The target is peptide deformylase from Bacillaceae, the enzyme that removes the formyl group from newly made bacterial proteins. The site was a patch of its beta strands, approached by a 64-residue minibinder with three helices.

Target sequence: MAVKPVFKFHHPVLKTVCDDIETFDQELLLIAQDMRDTLANYKNGVGLAAPQIGITKRIILIRDQIIVNPVISGAIGEQTVKEGCLSYPGIERQVKRPLSVLVTGRDEHGEEFVSTFKGIEAAIACHEVDHLNGICKVGERTKRVSKTRNKKKKKGA

Starting binder: EVREVFERLIKFLEKLQGPKYGRRYRPGEFMDDIREDYGDQFSPEDLEEYEELKERFRELFRRR

The two are predicted to dock like this:
């Protein structure tokens, strides 16, 4: 049980497409606990993916739920969410996500389940699954956030 | 296919009280749990939709 370093942008592990977990053993349970301990170390951390701590396996944590081999099996609606990422400190980006998702996967003991998420949790699920595919939308294009500039919005100029 | 059936379920549940987000369901018992959670709210039309969705989900999970 340990808090692990969270790898930051530019580290190649964040660009890795992760492998499925095939064996549900004690090592998996230790990884799951390390992810929980690591996320808990961040005051406002709400999700984590295993590659962020150097594990190239398909394991995510959404709030308090470990999901192994997660698949977003259904999606409906659309929202825009201001997302941050522990691997890109100080950066936030508006990202389009489904409003609601159905996620299938297994727990750390190998039991299959389905869950639904809406709003922020749906966005967290998509964000963490992106990490398993070597993707982080927070890091694609970042406009410096200005506290005094009006209107910005033009697009990522 | 699978995504379309799940999206139809989400729309159905949102019409009622909305899904119990974050709850874990076992795939083979998923629709039975939905009936337990929401069945007292079904109109006759809701019951028909539920039974169709239940059959579609059973077919999908059987193929897995």
């Amino acid at each position: 049980m340990a808090v692990k370093p969270v790898f930051k942008f530019h580290h190649p592990v964040l660009k890795t497409v992760c492998d499925d977990i095939e064996t549900f053993d004690q090592e998996l349970l230790l990884i799951a606990q390390d992810m929980r301990d690591t996320l808990a170390n961040y005051k406002n951390g709400v999700g984590l993916a295993a590659p962020q701590i150097g594990i190239t396996k398909r394991i995510i944590l959404i709030r308090d739920q470990i999901i192994v081999n997660p698949v977003i099996s259904g999606a409906i609606g659309e929202q825009t969410v201001k997302e941050g990422c522990l691997s890109y400190p100080g950066i936030e980006r508006q990202v389009k996500r489904p409003l609601s998702v159905l996620v299938t996967g297994r727990d750390e003991h190998g039991e299959e389940f389905v869950s639904t998420f809406k709003g922020i949790e749906a966005a967290i699920a998509c964000h963490e699954v992106d990490h398993l595919n070597g993707i982080c939308k927070v890091g694609e294009r970042t406009k410096r956030v200005s506290k005094t500039r009006n209107k910005k919005k033009k697009k990522g100029a | 296919e699978v995504r379309e059936v799940f999206e139809r379920l989400i729309k159905f549940l949102e019409k009622l009280q909305g899904p119990k987000y974050g709850r874990r369901y076992r795939p083979g018992e998923f629709m039975d749990d939905i009936r337990e959670d929401y069945g007292d709210q079904f109109s006759p039309e809701d019951l028909e939709e539920y039974e169709e969705l239940k059959e579609r989900f059973r077919e999908l999970f059987r193929r897995r």

Every structure and every effect on binding described here was computed, not measured. Residues numbered up to 64 are the binder's, and higher numbers are the target's. At the start, the binder's first helix lay against target Gly74, Ile76 and Leu102, and the following loop made backbone hydrogen bonds with Val114 and Thr116. Each variant was built on the best design so far, called the template, and compared with it.

The first variant combined Tyr21Trp with Arg23Val and was predicted to strengthen binding. Tyr21 had hydrogen-bonded to target Ser100. Tryptophan gave up that bond but lay against Ser100, Thr116, Phe117 and Lys118, a surface that may suit a broader ring. Val23 only grazed the target, losing arginine's backbone bond to Ser115, while Glu7 gained one to the backbone of target Ala75. Both substitutions were carried forward.

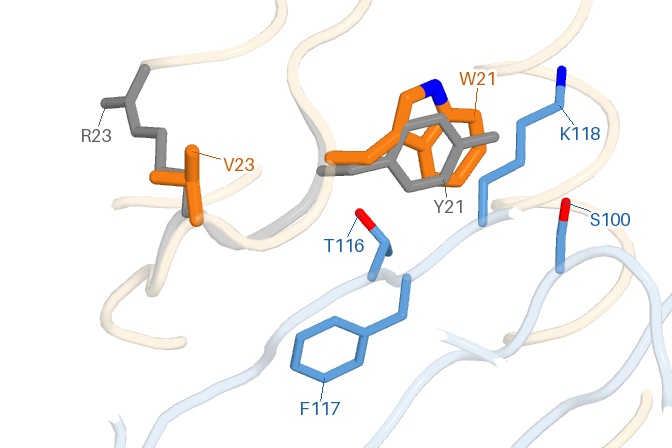
Tyr21Trp and Arg23Val near target Ser100, Thr116, Phe117 and Lys118, with old side chains gray, new ones orange and target residues blue. The close-ups each come from a single predicted structure, whose polar contacts are dashed; the description keeps to bonds found in a majority of the models.

Glu7Lys with Phe61Leu was expected to reduce affinity sharply. Glu7 had rested on target Gly74, Ala75 and Ile76, and Phe61 on Glu112. The variant could not be placed reliably on the target, so neither replacement's contacts could be read.

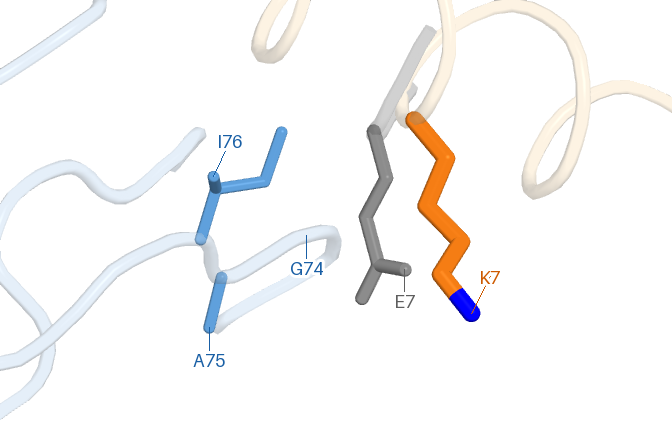
Glu7Lys beside target Gly74, Ala75 and Ile76.

Arg24Asn and Phe61Val together were predicted to weaken binding greatly, leaving no dependable model of the complex. Arg24 had hydrogen-bonded to target Gln65 and the Ile66 backbone while lying against Phe113. Asparagine may be too short to do the same, though shrinking Phe61 could also have mattered.

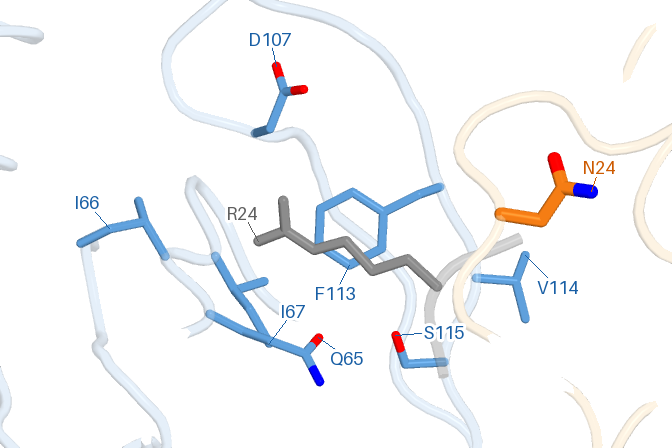
Arg24Asn, overlaid on the template's pose, near target Gln65, Ile66 and Phe113.

For Leu13Tyr with Arg24Leu, the prediction was much weaker binding and an uncertain placement. Leucine could not supply Arg24's side-chain hydrogen bonds, and tyrosine added bulk where Leu13 had just brushed target Thr116. Either could have been responsible.

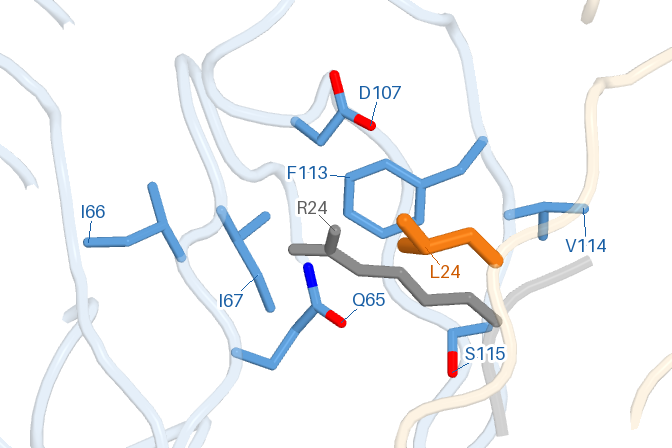
Arg24Leu near target Gln65, Ile66 and Phe113.

Pairing Glu7Lys with Val23Glu was expected to reduce affinity. Glu23 recovered the backbone bond to target Ser115, but Lys7 hardly reached Ala75 and Ile76, and Arg3 lost its bond to the target's Ile72 backbone. Glutamate can accept a hydrogen bond from a backbone NH and lysine cannot, which may explain why the first helix loosened.

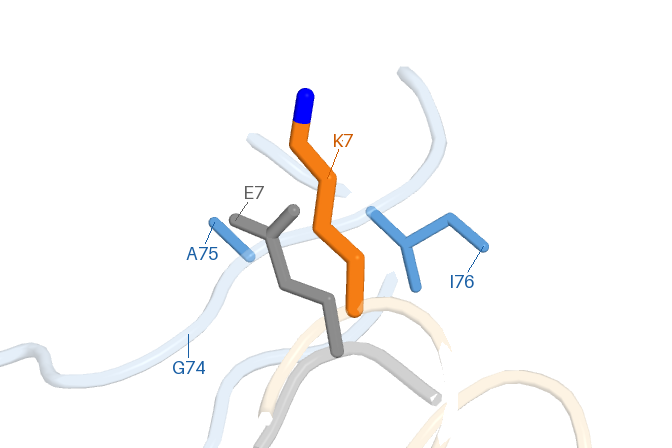
Glu7Lys against target Gly74, Ala75 and Ile76.

A variant carrying Phe6Trp, Leu9Met, Arg26Thr and Pro27His was predicted to weaken binding severely. Phe6 had covered target Ser73, Leu102 and Thr104, Pro27 had met Glu112 and Phe113, and the other two had been marginal. Larger rings may have crowded the interface, but no trustworthy arrangement emerged to show it.

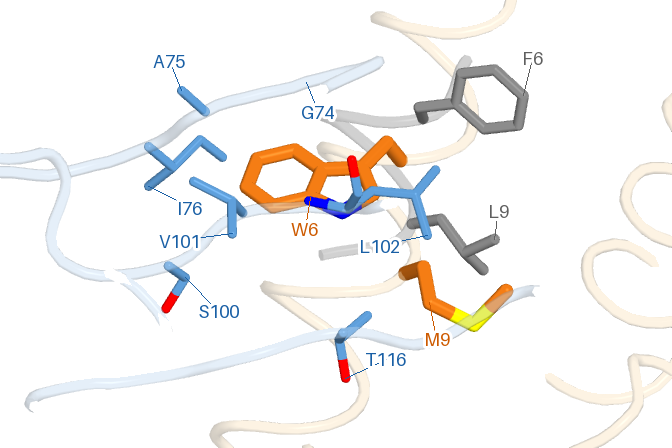
Phe6Trp and Leu9Met near target Gly74, Ser100 and Leu102.

Asp33Ala plus Glu51Arg was expected to enhance affinity, and this variant became the template. Neither position held a steady contact before or after, and Pro27 lost its contact with target Phe113, so the interface did not explain the gain. Alanine's preference for helices or the less negative charge may have helped.

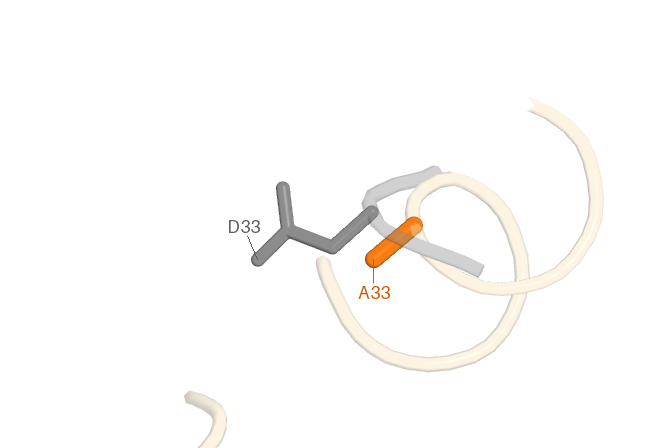
Asp33Ala, with no target residue close enough to draw.

With Ile10Leu and Ser43Thr, binding was predicted to strengthen, and both were kept. Ile10 had touched target Gly74, Ile76, Ser100, Val101 and Leu102. Leucine retained all of these and added Ala75 and Thr116, while Arg3 and Glu14 also gained contacts. Branching farther from the backbone plausibly let leucine fill this largely nonpolar patch better, although an indirect effect of Thr43, away from the target, was not excluded.

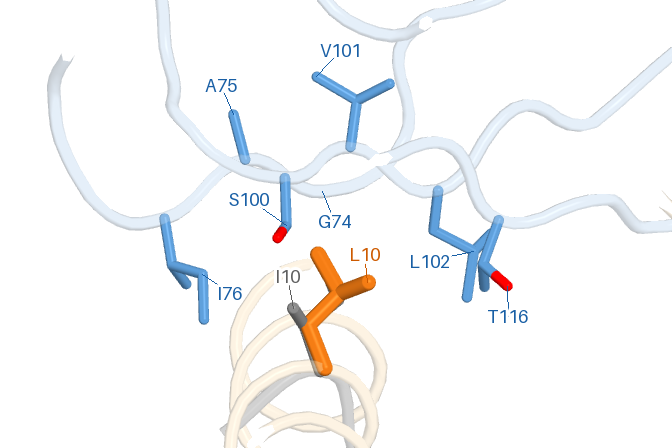
Ile10Leu among target Gly74, Ala75, Ile76, Leu102 and Thr116.

Lys11Arg with Phe61Met left predicted affinity about the same, so the template stayed. Arginine leaned on target Ile76 as lysine had. Phe61 had pressed against Glu112 and Val114, whereas methionine only skimmed Thr104 and Val114, suggesting that the ring was dispensable.

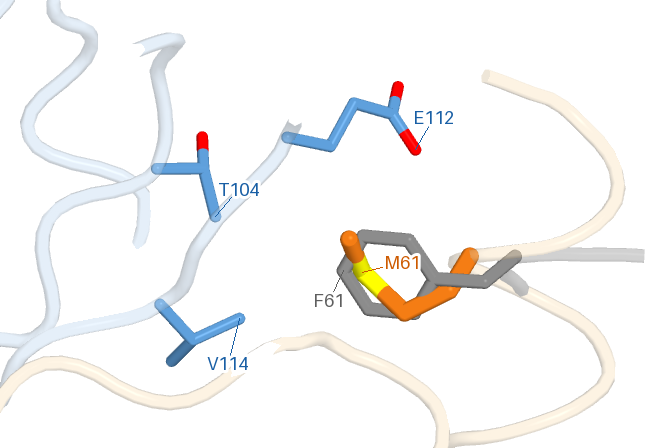
Phe61Met near target Thr104, Glu112 and Val114.

The combination of Lys11Arg, Arg24Met, Glu36Lys and Arg58Asn was expected to enhance affinity and was adopted whole. Met24 stayed against target Gln65 and Phe113 without arginine's bond to Ile66, so a long, flexible side chain apparently sufficed there. Arg11 remained on Ile76, positions 36 and 58 stayed clear of the target, and Glu14 gained a salt bridge to Lys118. No single substitution could be credited.

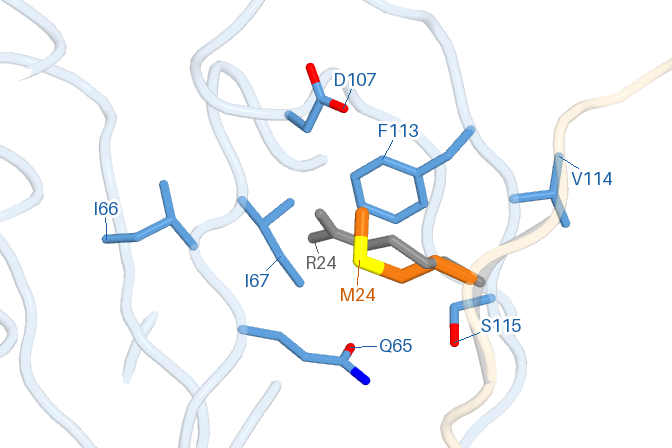
Arg24Met near target Gln65, Ile66 and Phe113.

Glu14Arg and Lys20Leu were predicted to make little difference to binding and were not kept. Arg14 gave up glutamate's hydrogen bond to target Ser100 and its salt bridge to Lys118, lying instead along Ile76 and Leu99. That packing may have offset the loss. Position 20 merely brushed Thr116 in both designs.

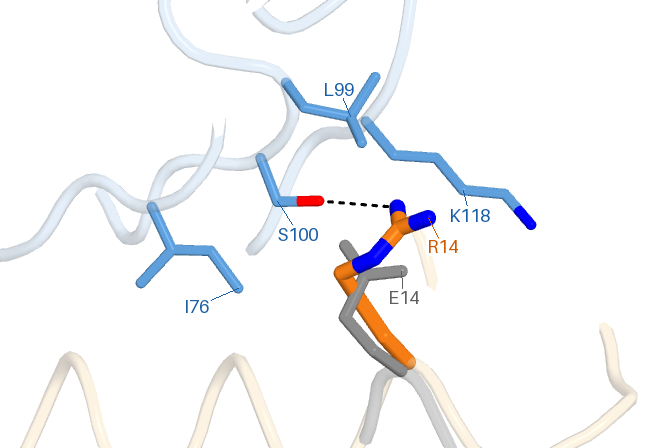
Glu14Arg among target Ile76, Leu99, Ser100 and Lys118.

Phe6Ser together with Glu7Tyr was predicted to weaken binding. Serine found a hydrogen bond to the target's Ser73 backbone and still touched Leu102, but no longer reached Thr104. Tyr7 kept only Ile76, losing the Ala75 bond, and Arg3 let go of Ile72, Ser73 and Gly74. The start of the helix seemed to have lost much of its grip.

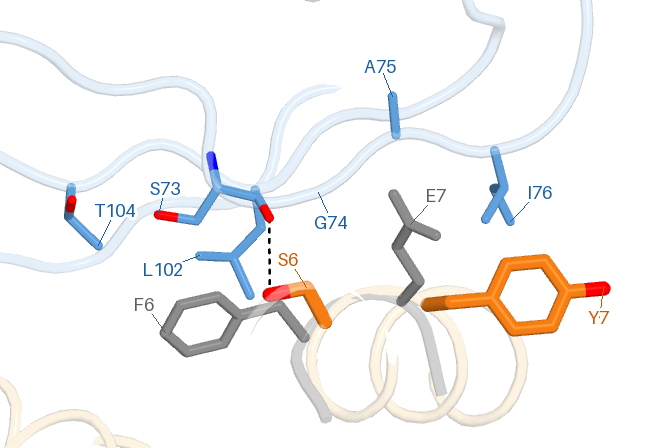
Phe6Ser and Glu7Tyr near target Ser73, Ala75, Ile76 and Leu102.

Introducing Leu10Arg and Glu14Lys was expected to reduce affinity drastically, and no credible bound structure resulted. Arg10 would put a charge into the nonpolar patch that leucine had filled, and Lys14 would face target Lys118. Since a positive residue had already been tolerated at position 14, Arg10 was the likelier cause.

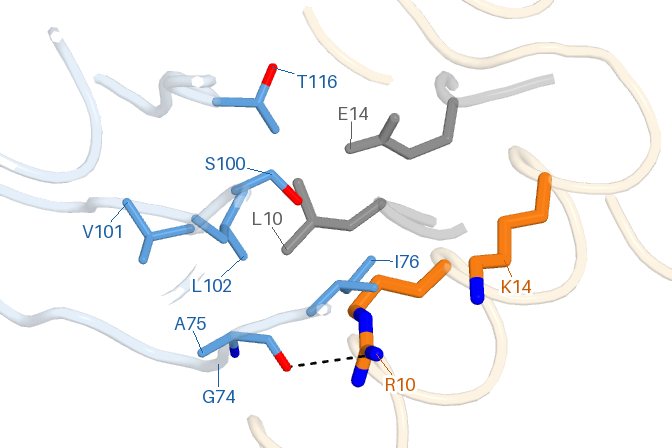
Leu10Arg and Glu14Lys near target Ile76, Ser100 and Leu102.

Met24Arg, Arg26Lys and Arg56Lys produced no appreciable change in predicted affinity, and the template stood. Arg24 regained hydrogen bonds to target Gln65 and Ile66, Lys26 grazed Glu112, and position 56 remained out of contact. The restored bonds may have done little more than repay the cost of taking arginine out of water.

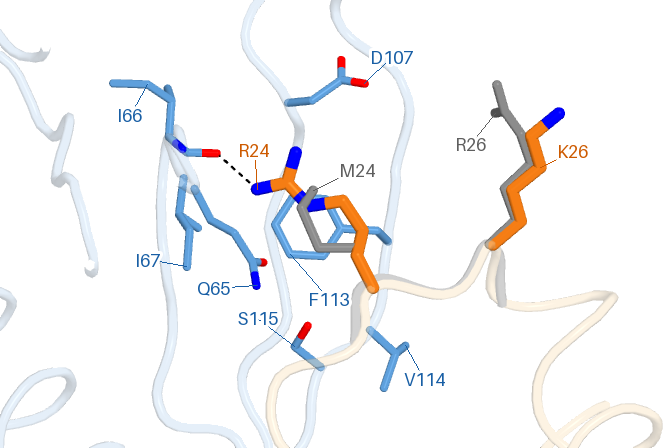
Met24Arg and Arg26Lys, with target Gln65, Ile66 and Phe113.

A variant with Pro19Val, Met24Arg and Phe61Met was predicted to strengthen binding and became the template. Arg24 again bonded to target Gln65 and Ile66, Met61 drew away from Glu112, and Glu14 lost its salt bridge. The substitutions at 24 and 61 had each appeared in a neutral variant, which pointed tentatively to Val19 or to the combination. Position 19 made no steady contact, so any effect may have come through the loop's shape.

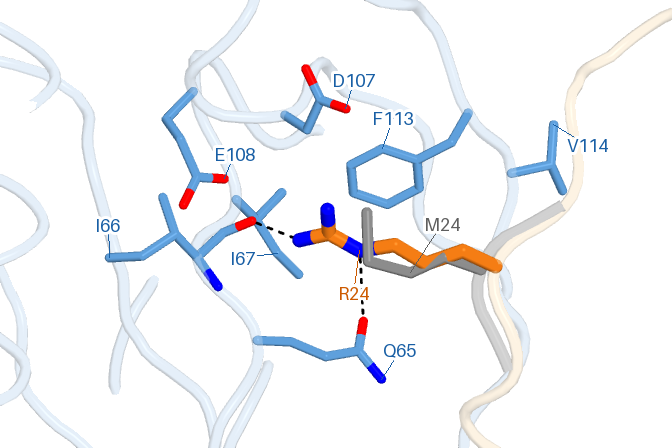
Met24Arg beside target Gln65, Ile66 and Phe113.

Glu14Trp with Phe57Gln was expected to reduce affinity substantially. Tryptophan traded the Ser100 hydrogen bond and the Ile76 contact for packing against target Leu99, Ser100 and Lys118, while Leu10 slipped off Ser100. Gln57 lost phenylalanine's contact with target Val114. Crowding at the first helix and a lost hydrophobic support were both plausible causes.

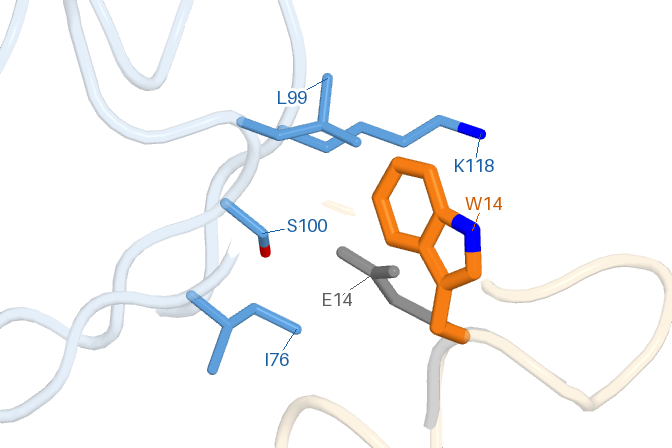
Glu14Trp among target Ile76, Leu99, Ser100 and Lys118.

Val2Asp and Leu60Ile were expected to enhance affinity, and both were retained. Neither position steadily touched the target before or after, so contacts offered no explanation. Aspartate often stabilizes the start of a helix, which might have contributed.

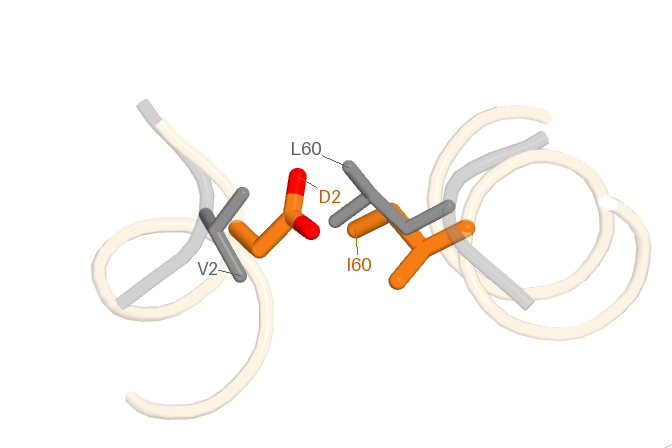
Val2Asp and Leu60Ile, with no target residue near enough to show.

Predicted binding was essentially unchanged by Glu7Gln with Arg11Trp, and the template was kept. Glutamine reproduced glutamate's contacts, including the bond to the target's Ala75 backbone, suggesting that shape and hydrogen bonding mattered more than charge. Trp11 rested on Ile76 as arginine had, and Glu14 regained its salt bridge to Lys118.

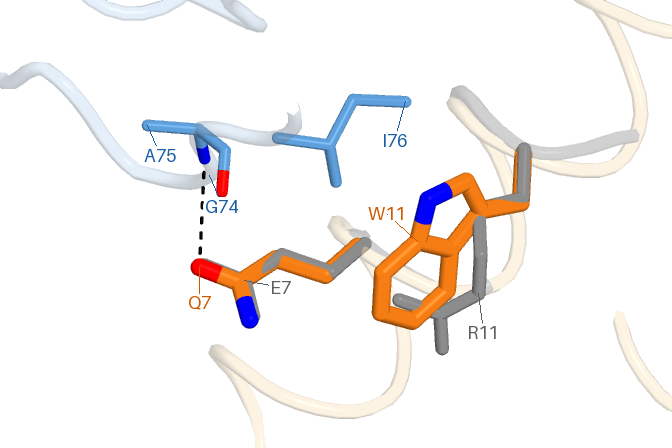
Glu7Gln and Arg11Trp beside target Gly74, Ala75 and Ile76.

Arg24Phe with Phe30Met was predicted to leave affinity roughly where it was, and was not adopted. Phe24 lost the Ile66 bond but spread over target Gln65, Ile67, Phe113, Ser115 and Phe117, while Gly22 lost its backbone bond to Gln65. Met30 kept phenylalanine's contact with Val114. Wider packing apparently balanced the missing hydrogen bonds.

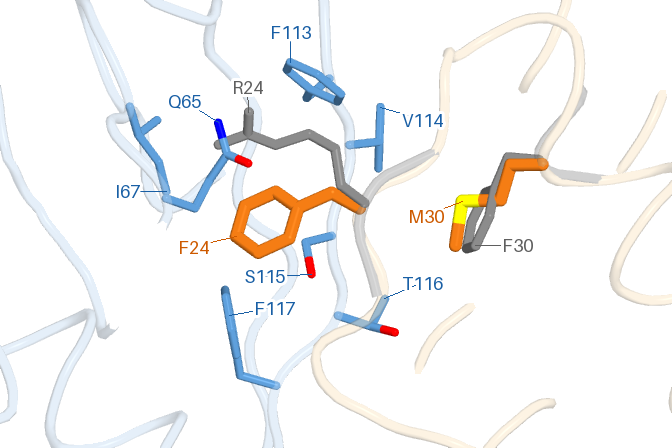
Arg24Phe and Phe30Met near target Gln65, Ile67, Phe113, Val114 and Phe117.

The best design overall was the template formed by adding Val2Asp and Leu60Ile. It had a confidently modelled interface and was predicted to bind far more strongly than the starting binder.

Final binder: EDREVFERLLRFLEKLQGVKWGVRYRPGEFMDAIRKDYGDQFTPEDLEEYRELKERFNEIMRRR

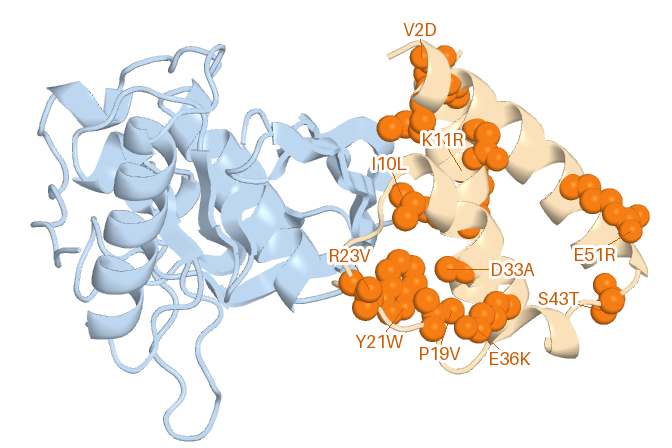
The final complex, with the target pale blue, the binder pale orange and side chains that differ from the start as orange spheres.

Against this target, the predictions favored a helix lying across the strands and a loop pairing with their edge. On the helix, they favored leucine at 10 in the patch between target Ile76 and Leu102, phenylalanine at 6, and glutamate or glutamine at 7 to bond with the Ala75 backbone, with Arg3 reaching Ile72. Position 11 accepted lysine, arginine or tryptophan, and position 14 accepted glutamate or arginine.

In the loop, the favored arrangement had tryptophan at 21, backbone bonds from Gly22 and Tyr25 to target Thr116 and Val114, and a long or aromatic side chain at 24 (arginine, methionine or phenylalanine) against Phe113. Nonpolar residues at 30 and 57 covered Val114. Several predicted gains included substitutions away from the interface, so those positions deserve attention too.

The predictions argued against a charge at 10, lysine or tyrosine at 7, serine or tryptophan at 6, lysine or tryptophan at 14, asparagine or leucine at 24, glutamine at 57, and leucine or valine at 61. Each was tested alongside other substitutions, so these are cautions rather than isolated effects.